# Editing a minibinder against a DUF1257 protein

A helical glutamine stood out at this site on a DUF1257 domain-containing protein from Cyanobacteriota, meeting both a serine and a phenylalanine of the 73-residue starting minibinder. All structures and outcomes here were predicted computationally, and none was tested at the bench.

Target: MSHFSTLRTKVTDAAILTSALNDLGISVQTDADVRGYNGQQIRADIVAVLEGEYDLGWSQNADGSFDLIADLWGVAKRHNQTELINSINQKYAINKTLSEVKRTGLNNANVSLVLQ

Starting binder: MKDKDKKNVLKLTLRWKSPKNYGNPNNVTFQLIFESNDEEDREKGKKLVQKVKSFLSSNGFTILKEEKEEKEK

The two are predicted to dock like this:
């Protein structure tokens, strides 16, 4: 708690967030503890289990949005946390878009992703 | 009556860039293409595009280019 930061995110769909983490090869746990400084832990709805001793967590607010909960100083010891979080957000946005295309029921819609 | 003589074609090409706040710009290009001879599919596609644009903008992405091409009967 004392070393954990809580940041509001634009994530609103737990299943899409999980799919984004899986696509990046990141292990996911639900209703689990986020590891922090000196063995501290805090419960989150979704946990990205990272290499090292620190994790990322997400917990849903009453309005449906998710907060990111992490000891970001600890995460930064082994990861480029900015690049990691950016990759997760990009993959979430891509997967959410693909899900909306599928849910719309179009017969001929194509969505392609080109990284440049 | 399938492909060529009676279909409406709506082709939307969307490009956007990851949020600048993360320092390393990665361009992400979406191309959303749909073709249909059914008015309902065409209207669904239009609504989908607005939803996607709104969603990506609210997530900090900037749309760089949007193209629309419609072929009529």
């Amino acid at each position: 708690m004392s070393h954990f930061s809580t940041l509001r995110t634009k994530v609103t769909d737990a299943a899409i967030l999980t799919s984004a983490l899986n696509d990046l090869g990141i292990s996911v746990q639900t209703d689990a503890d986020v590891r922090g400084y000196n063995g501290q832990q805090i419960r989150a709805d979704i946990v990205a289990v990272l290499e090292g001793e620190y994790d990322l967590g997400w917990s849903q607010n009453a309005d449906g949005s998710f907060d990111l909960i992490a000891d970001l100083w600890g995460v930064a010891k082994r990861h480029n946390q900015t690049e990691l979080i950016n990759s997760i957000n990009q993959k979430y946005a891509i997967n959410k878009t693909l899900s909306e295309v599928k849910r719309t029921g179009l017969n001929n819609a194509n969505v392609s992703l080109v990284l440049q | 009556m399938k492909d060529k003589d009676k279909k409406n074609v709506l082709k939307l090409t969307l490009r956007w860039k990851s949020p600048k706040n993360y320092g390393n710009p990665n361009n992400v290009t979406f191309q959303l293409i749909f073709e249909s001879n059914d008015e309902e599919d065409r209207e669904k596609g239009k609504k989908l595009v607005q939803k996607v644009k709104s969603f990506l903008s609210s997530n900090g992405f900037t749309i760089l280019k949007e193209e629309k091409e419609e072929k009529e009967k």

That glutamine, target Q90, hydrogen-bonded to binder S18 and lay against binder F61. The binder's second strand paired with the target backbone from N110 to Q116, while its first helix covered the target from Y92 to L106. Each variant was made from, and compared with, the best design so far, called the working design.

## T29D/K51L

T29D/K51L reduced predicted binding and was dropped. Binder T29 had paired with the backbone of target V114, and binder K51 had formed a salt bridge with target E100. Leucine could not preserve that bridge, a plausible cost, but the variant had no reliable pose to inspect.

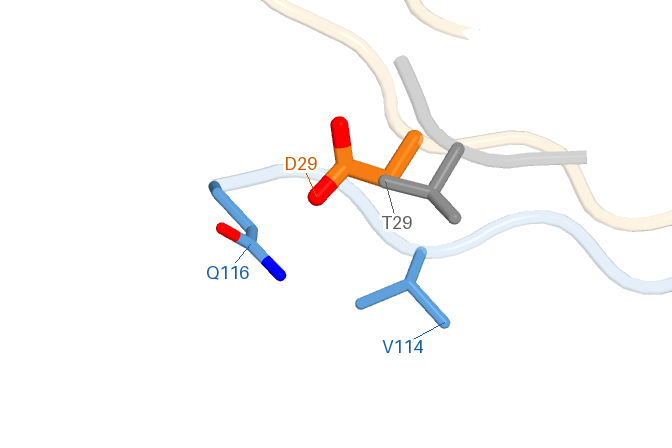
T29D overlaid on the earlier pose near target V114 and Q116, with the old side chain gray, the new one orange and target residues blue. Only one of the repeated predictions is pictured each time, with dashes for its possible hydrogen bonds; a bond that most other predictions lack is treated as absent in the text.

## D41S/F61L

Computed binding went down with D41S/F61L, so the starting design stayed. Binder D41, in the helix, had touched target L106, and loop residue F61 had met target Q90. Smaller side chains may have loosened these contacts, though the variant's placement was uncertain.

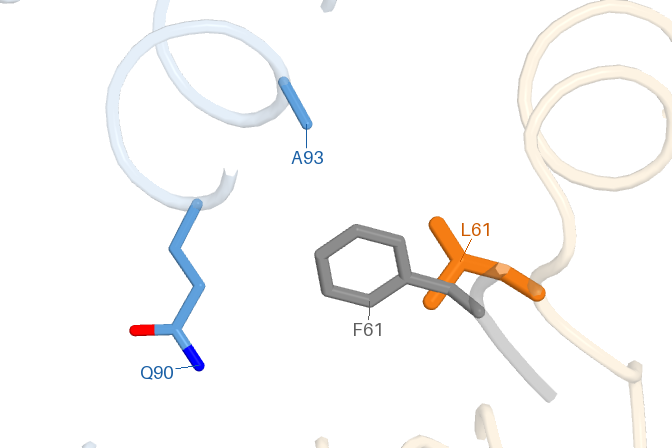
F61L superimposed on the earlier pose beside target Q90 and A93.

## F30L/F61M

The modelled interaction got weaker with F30L/F61M, and neither edit was kept. Binder F30 had reached from the strand to target T97 and V111. Both edits removed aromatic rings, perhaps leaving less packing surface, but no dependable pose emerged to confirm this.

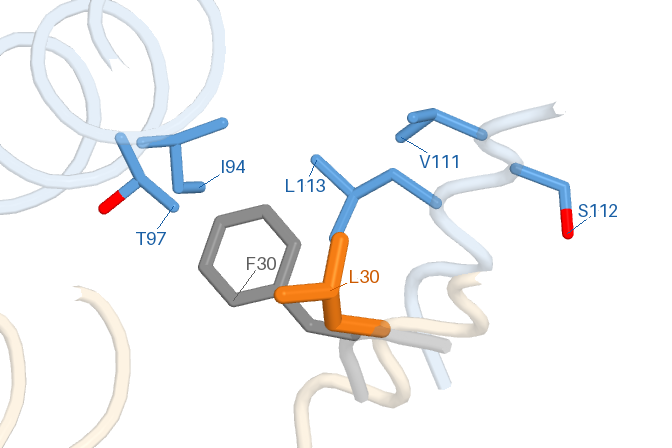
F30L among target I94, T97, V111 and L113.

## Y22K/E35D

Y22K/E35D greatly improved predicted binding and became the working design. Binder Y22 had rested on target T82, whereas K22 found no lasting partner. On the strand, binder E35 had only grazed target N108, but D35 formed a backbone hydrogen bond with it.

The binder loop also gained hydrogen bonds from N24 to target Q90 and from N26 to target Q116, and its P25 settled against target I94. Releasing the tyrosine may have let the loop reseat while the strand pairing lengthened, but neither edit was tried alone.

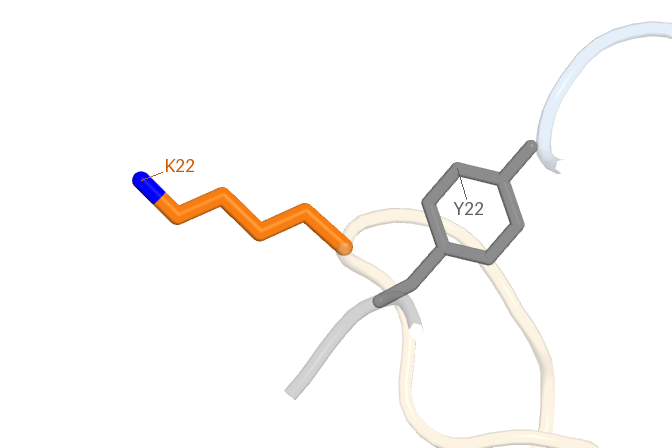
Y22K with the old binder laid onto the new pose and no target residue near enough to draw.

## L48M/F61A

With L48M/F61A, computed binding fell sharply, and the pair was discarded. Binder helix residue L48 had contacted target E100, V101 and T104; methionine lost E100. Binder A61 gave up the ring's packing against target Q90 and I94, and binder P19, N21 and N24 all lost Q90. The ring may have helped organize that region.

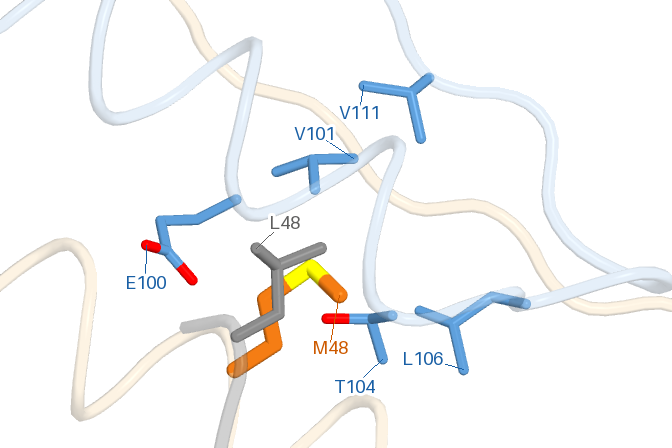
L48M near target E100, V101 and T104.

## L48P/F55Y

L48P/F55Y was far less likely to bind, by the model, and was set aside. Binder F55 had lain along target K96, T97 and E100. The variant could not be placed reliably. Proline lacks the backbone hydrogen used in helical bonding, making it the likelier cause, though tyrosine's hydroxyl could have contributed.

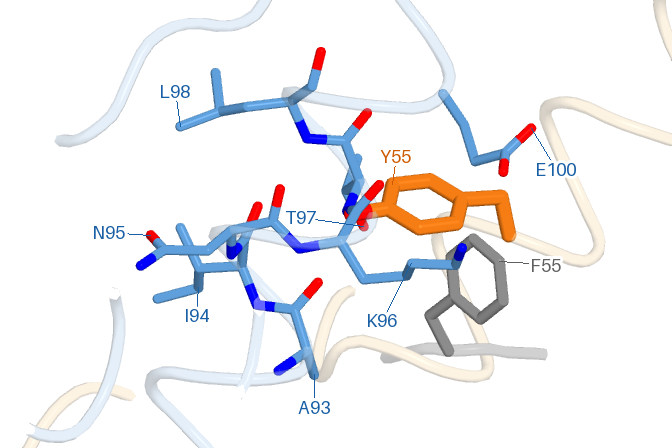
F55Y overlaid on the earlier pose near target K96, T97 and E100.

## L48A

L48A alone made the modelled interaction much weaker and was rejected. Alanine scarcely reached target V101, T104 and L106. Binder P25 and D41 also lost packing, despite gains at binder F55 and S58. Together with the methionine and proline variants, this suggested that leucine's size and shape suited this nonpolar patch.

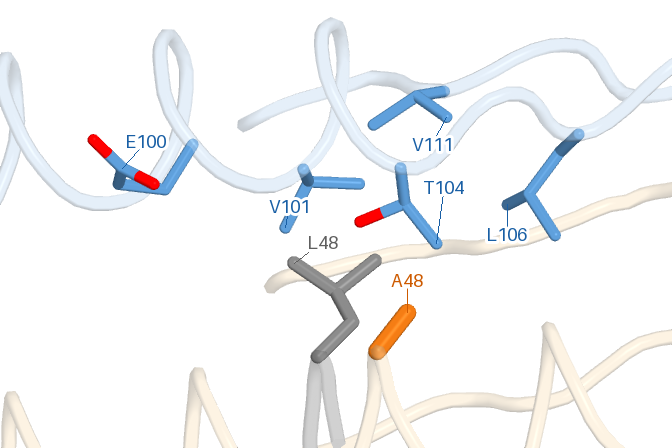
L48A facing target V101, T104 and L106.

## D38E

Predicted binding was greatly reduced by D38E, which was not retained. Binder loop residue D38 had brushed target N107 and N108, while glutamate made no steady contact. That small local difference did not explain the result, although the binder's P19, N21 and P25 lost contacts with target Q90 or I94.

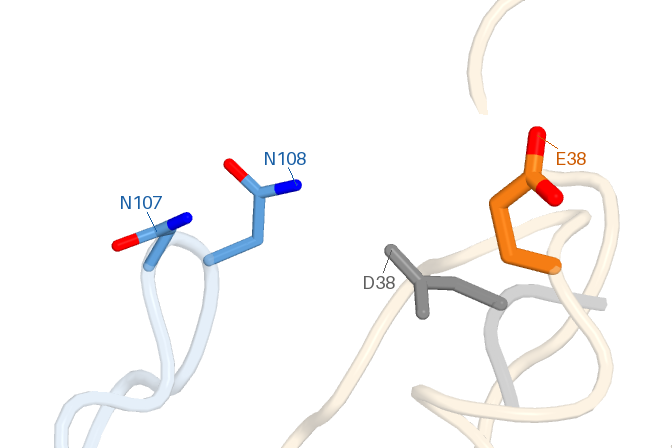
D38E beside target N107 and N108.

## N27F/I33V

N27F/I33V left predicted binding essentially unchanged, and the working design stood. These binder strand positions kept their backbone bonds to target Q116 and N110, respectively, as main-chain pairing can accommodate different side chains. Target N108 exchanged a hydrogen bond with binder D35 for one with binder D38.

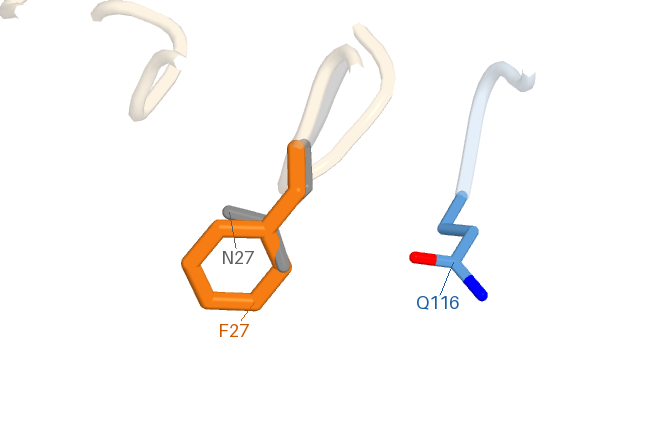
N27F next to target Q116.

## T29W/D41Y

Computed binding dropped steeply with T29W/D41Y, and both edits were abandoned. Binder W29 kept its backbone bond to target V114 and added packing there. Binder Y41 still touched target L106 but lost aspartate's hydrogen bonds to the backbone of target N107 and N108. Loop contacts with target Q90 vanished too. A short carboxylate may fit the target's turn better than tyrosine or serine, though neither substitution was isolated.

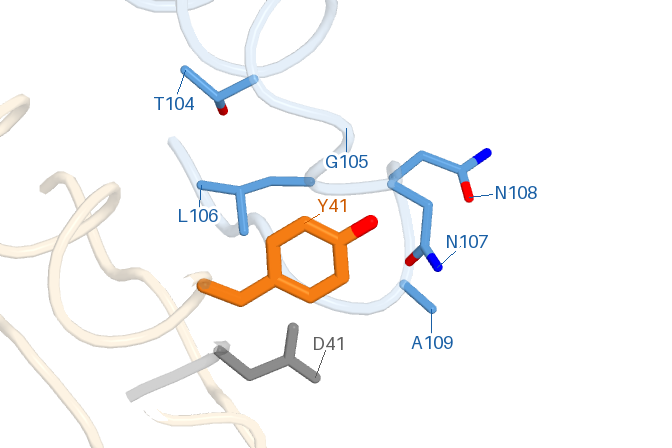
D41Y against target L106, N107 and N108.

## P19Y/F30Q

P19Y/F30Q greatly weakened the modelled interaction and was dropped. In the working design, binder P19 touched target Q90, and binder F30 sat among target V101, V111 and L113. No trustworthy pose resulted. A polar amide probably suited that hydrophobic cluster poorly, and replacing proline may have loosened the loop.

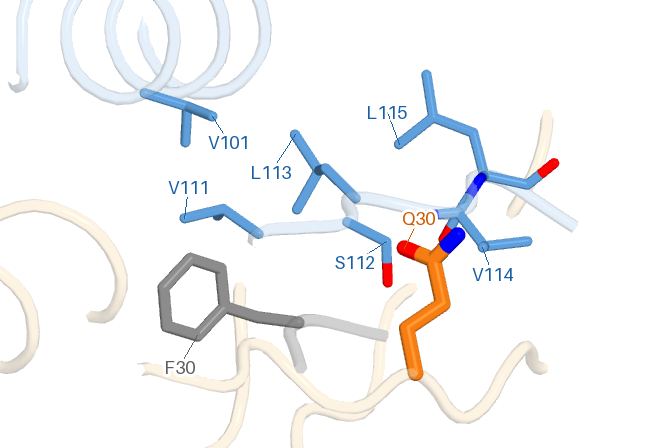
F30Q superimposed on the earlier pose among target V101, V111 and L113.

## F34G

With F34G, computed binding went up, and the edit joined the working design. Binder F34 had leaned on target A109, which glycine hardly touched. However, binder D38 and E40 gained hydrogen bonds to target N108 and N107, respectively, and binder L48 reached target V111. Removing bulk from the strand may have let its surroundings fit more closely.

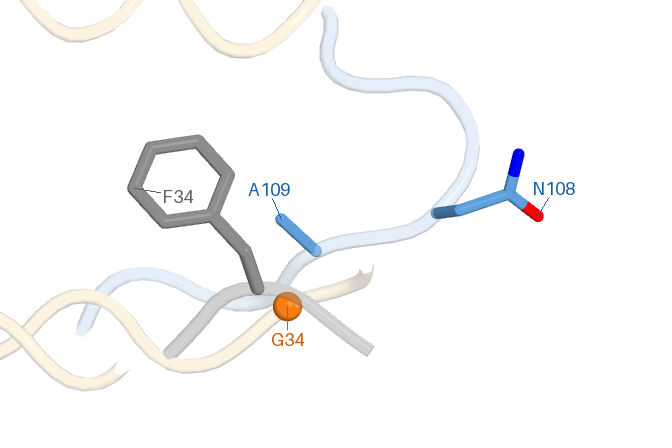
F34G beside target N108 and A109.

## N27I/I33E

By the model, N27I/I33E was much less likely to bind, so it was discarded. The strand's backbone bonds to target Q116 and N110 persisted, and the contacts offered no explanation. Glutamate's charge or its lower preference for strands might have mattered.

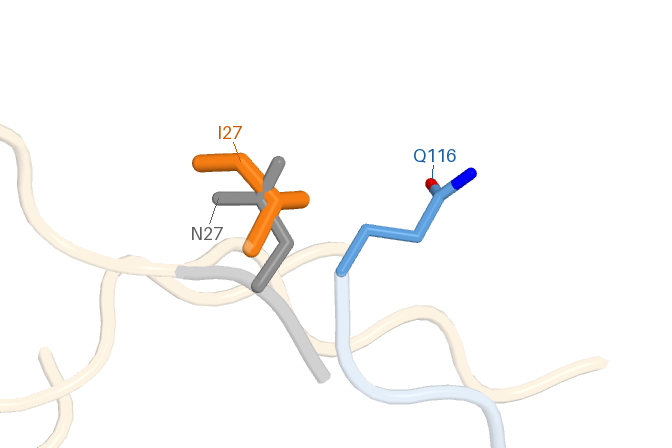
N27I near target Q116, with the old binder laid onto the new pose.

## V28E/N59H

V28E/N59H sharply reduced predicted binding and was not kept. Binder V28 had nestled against target L113 and L115, and binder helix residue N59 against target N89 and A93. The new pose was unresolved. Burying a charge between leucines would probably be costly, although histidine's share remained unknown.

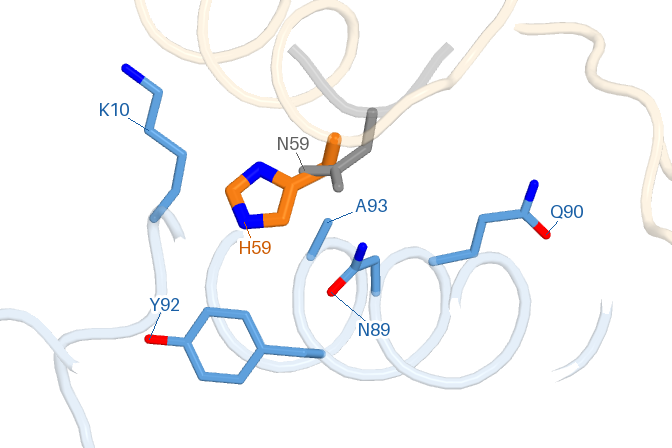
N59H near target N89, Q90 and A93.

## F55I/S58E

The modelled interaction got stronger with F55I/S58E, and both helix edits were carried forward. Binder I55 contacted target A93 and K96, where phenylalanine had covered K96, T97 and E100. Binder E58, like serine before it, touched target K10. A better aliphatic fit or charge attraction could have helped, though no salt bridge to K10 appeared.

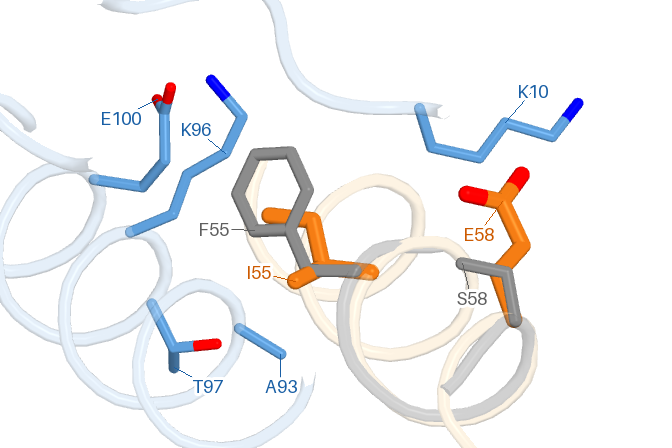
F55I/S58E with target K10, A93, K96, T97 and E100.

## P25N/L32I

Computed binding declined with P25N/L32I, leaving the working design in place. Binder P25 had fitted against target I94, L115 and Q116; asparagine only skimmed the latter two. On the strand, binder I32 preserved leucine's contact with target V111, but binder L48 lost that partner. These losses may have outweighed new packing elsewhere.

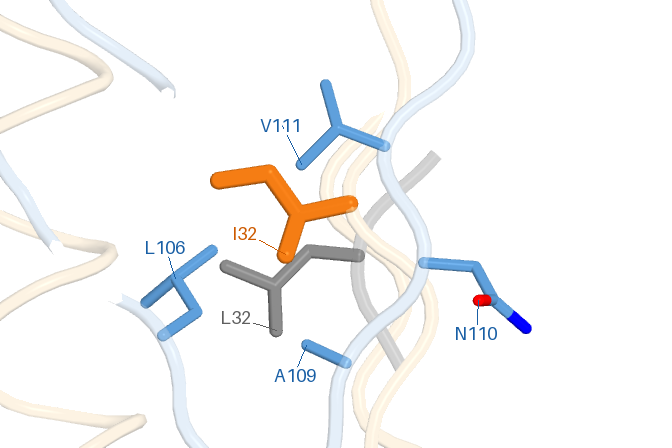
L32I near target L106, A109 and V111.

## The resulting design and the target's preferences

The best design carried Y22K/F34G/E35D/F55I/S58E. Its predicted binding was far better than at the start, and its interface was modelled with confidence.

Final binder: MKDKDKKNVLKLTLRWKSPKNKGNPNNVTFQLIGDSNDEEDREKGKKLVQKVKSILSENGFTILKEEKEEKEK

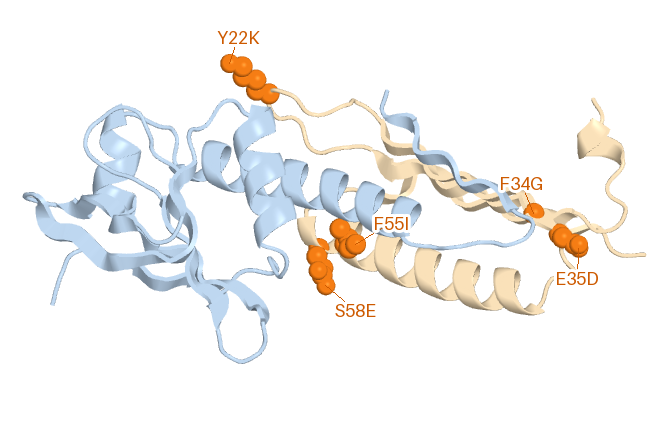
The final complex, with the target pale blue, the binder pale orange and side chains that differ from the start as orange spheres.

The predictions favored a binder strand paired along target N108 to Q116, with hydrophobic binder V28, F30 and L32 covering target V101, V111, L113 and L115. Single edits gave the clearest evidence, favoring leucine over alanine at binder position 48, glycine over phenylalanine at 34, and aspartate over glutamate at 38.

Paired edits and contacts more tentatively supported binder P25 and aromatic F61 near target I94, loop asparagines bonding to target Q90, binder D41 at the target's turn, and positive binder K51 opposite target E100. Binder K22 with D35, and I55 with E58, were favored only as pairs.

The predictions argued against polar or charged residues in the hydrophobic patch, proline within the binder helix, and changes that pulled the binder loop off target Q90.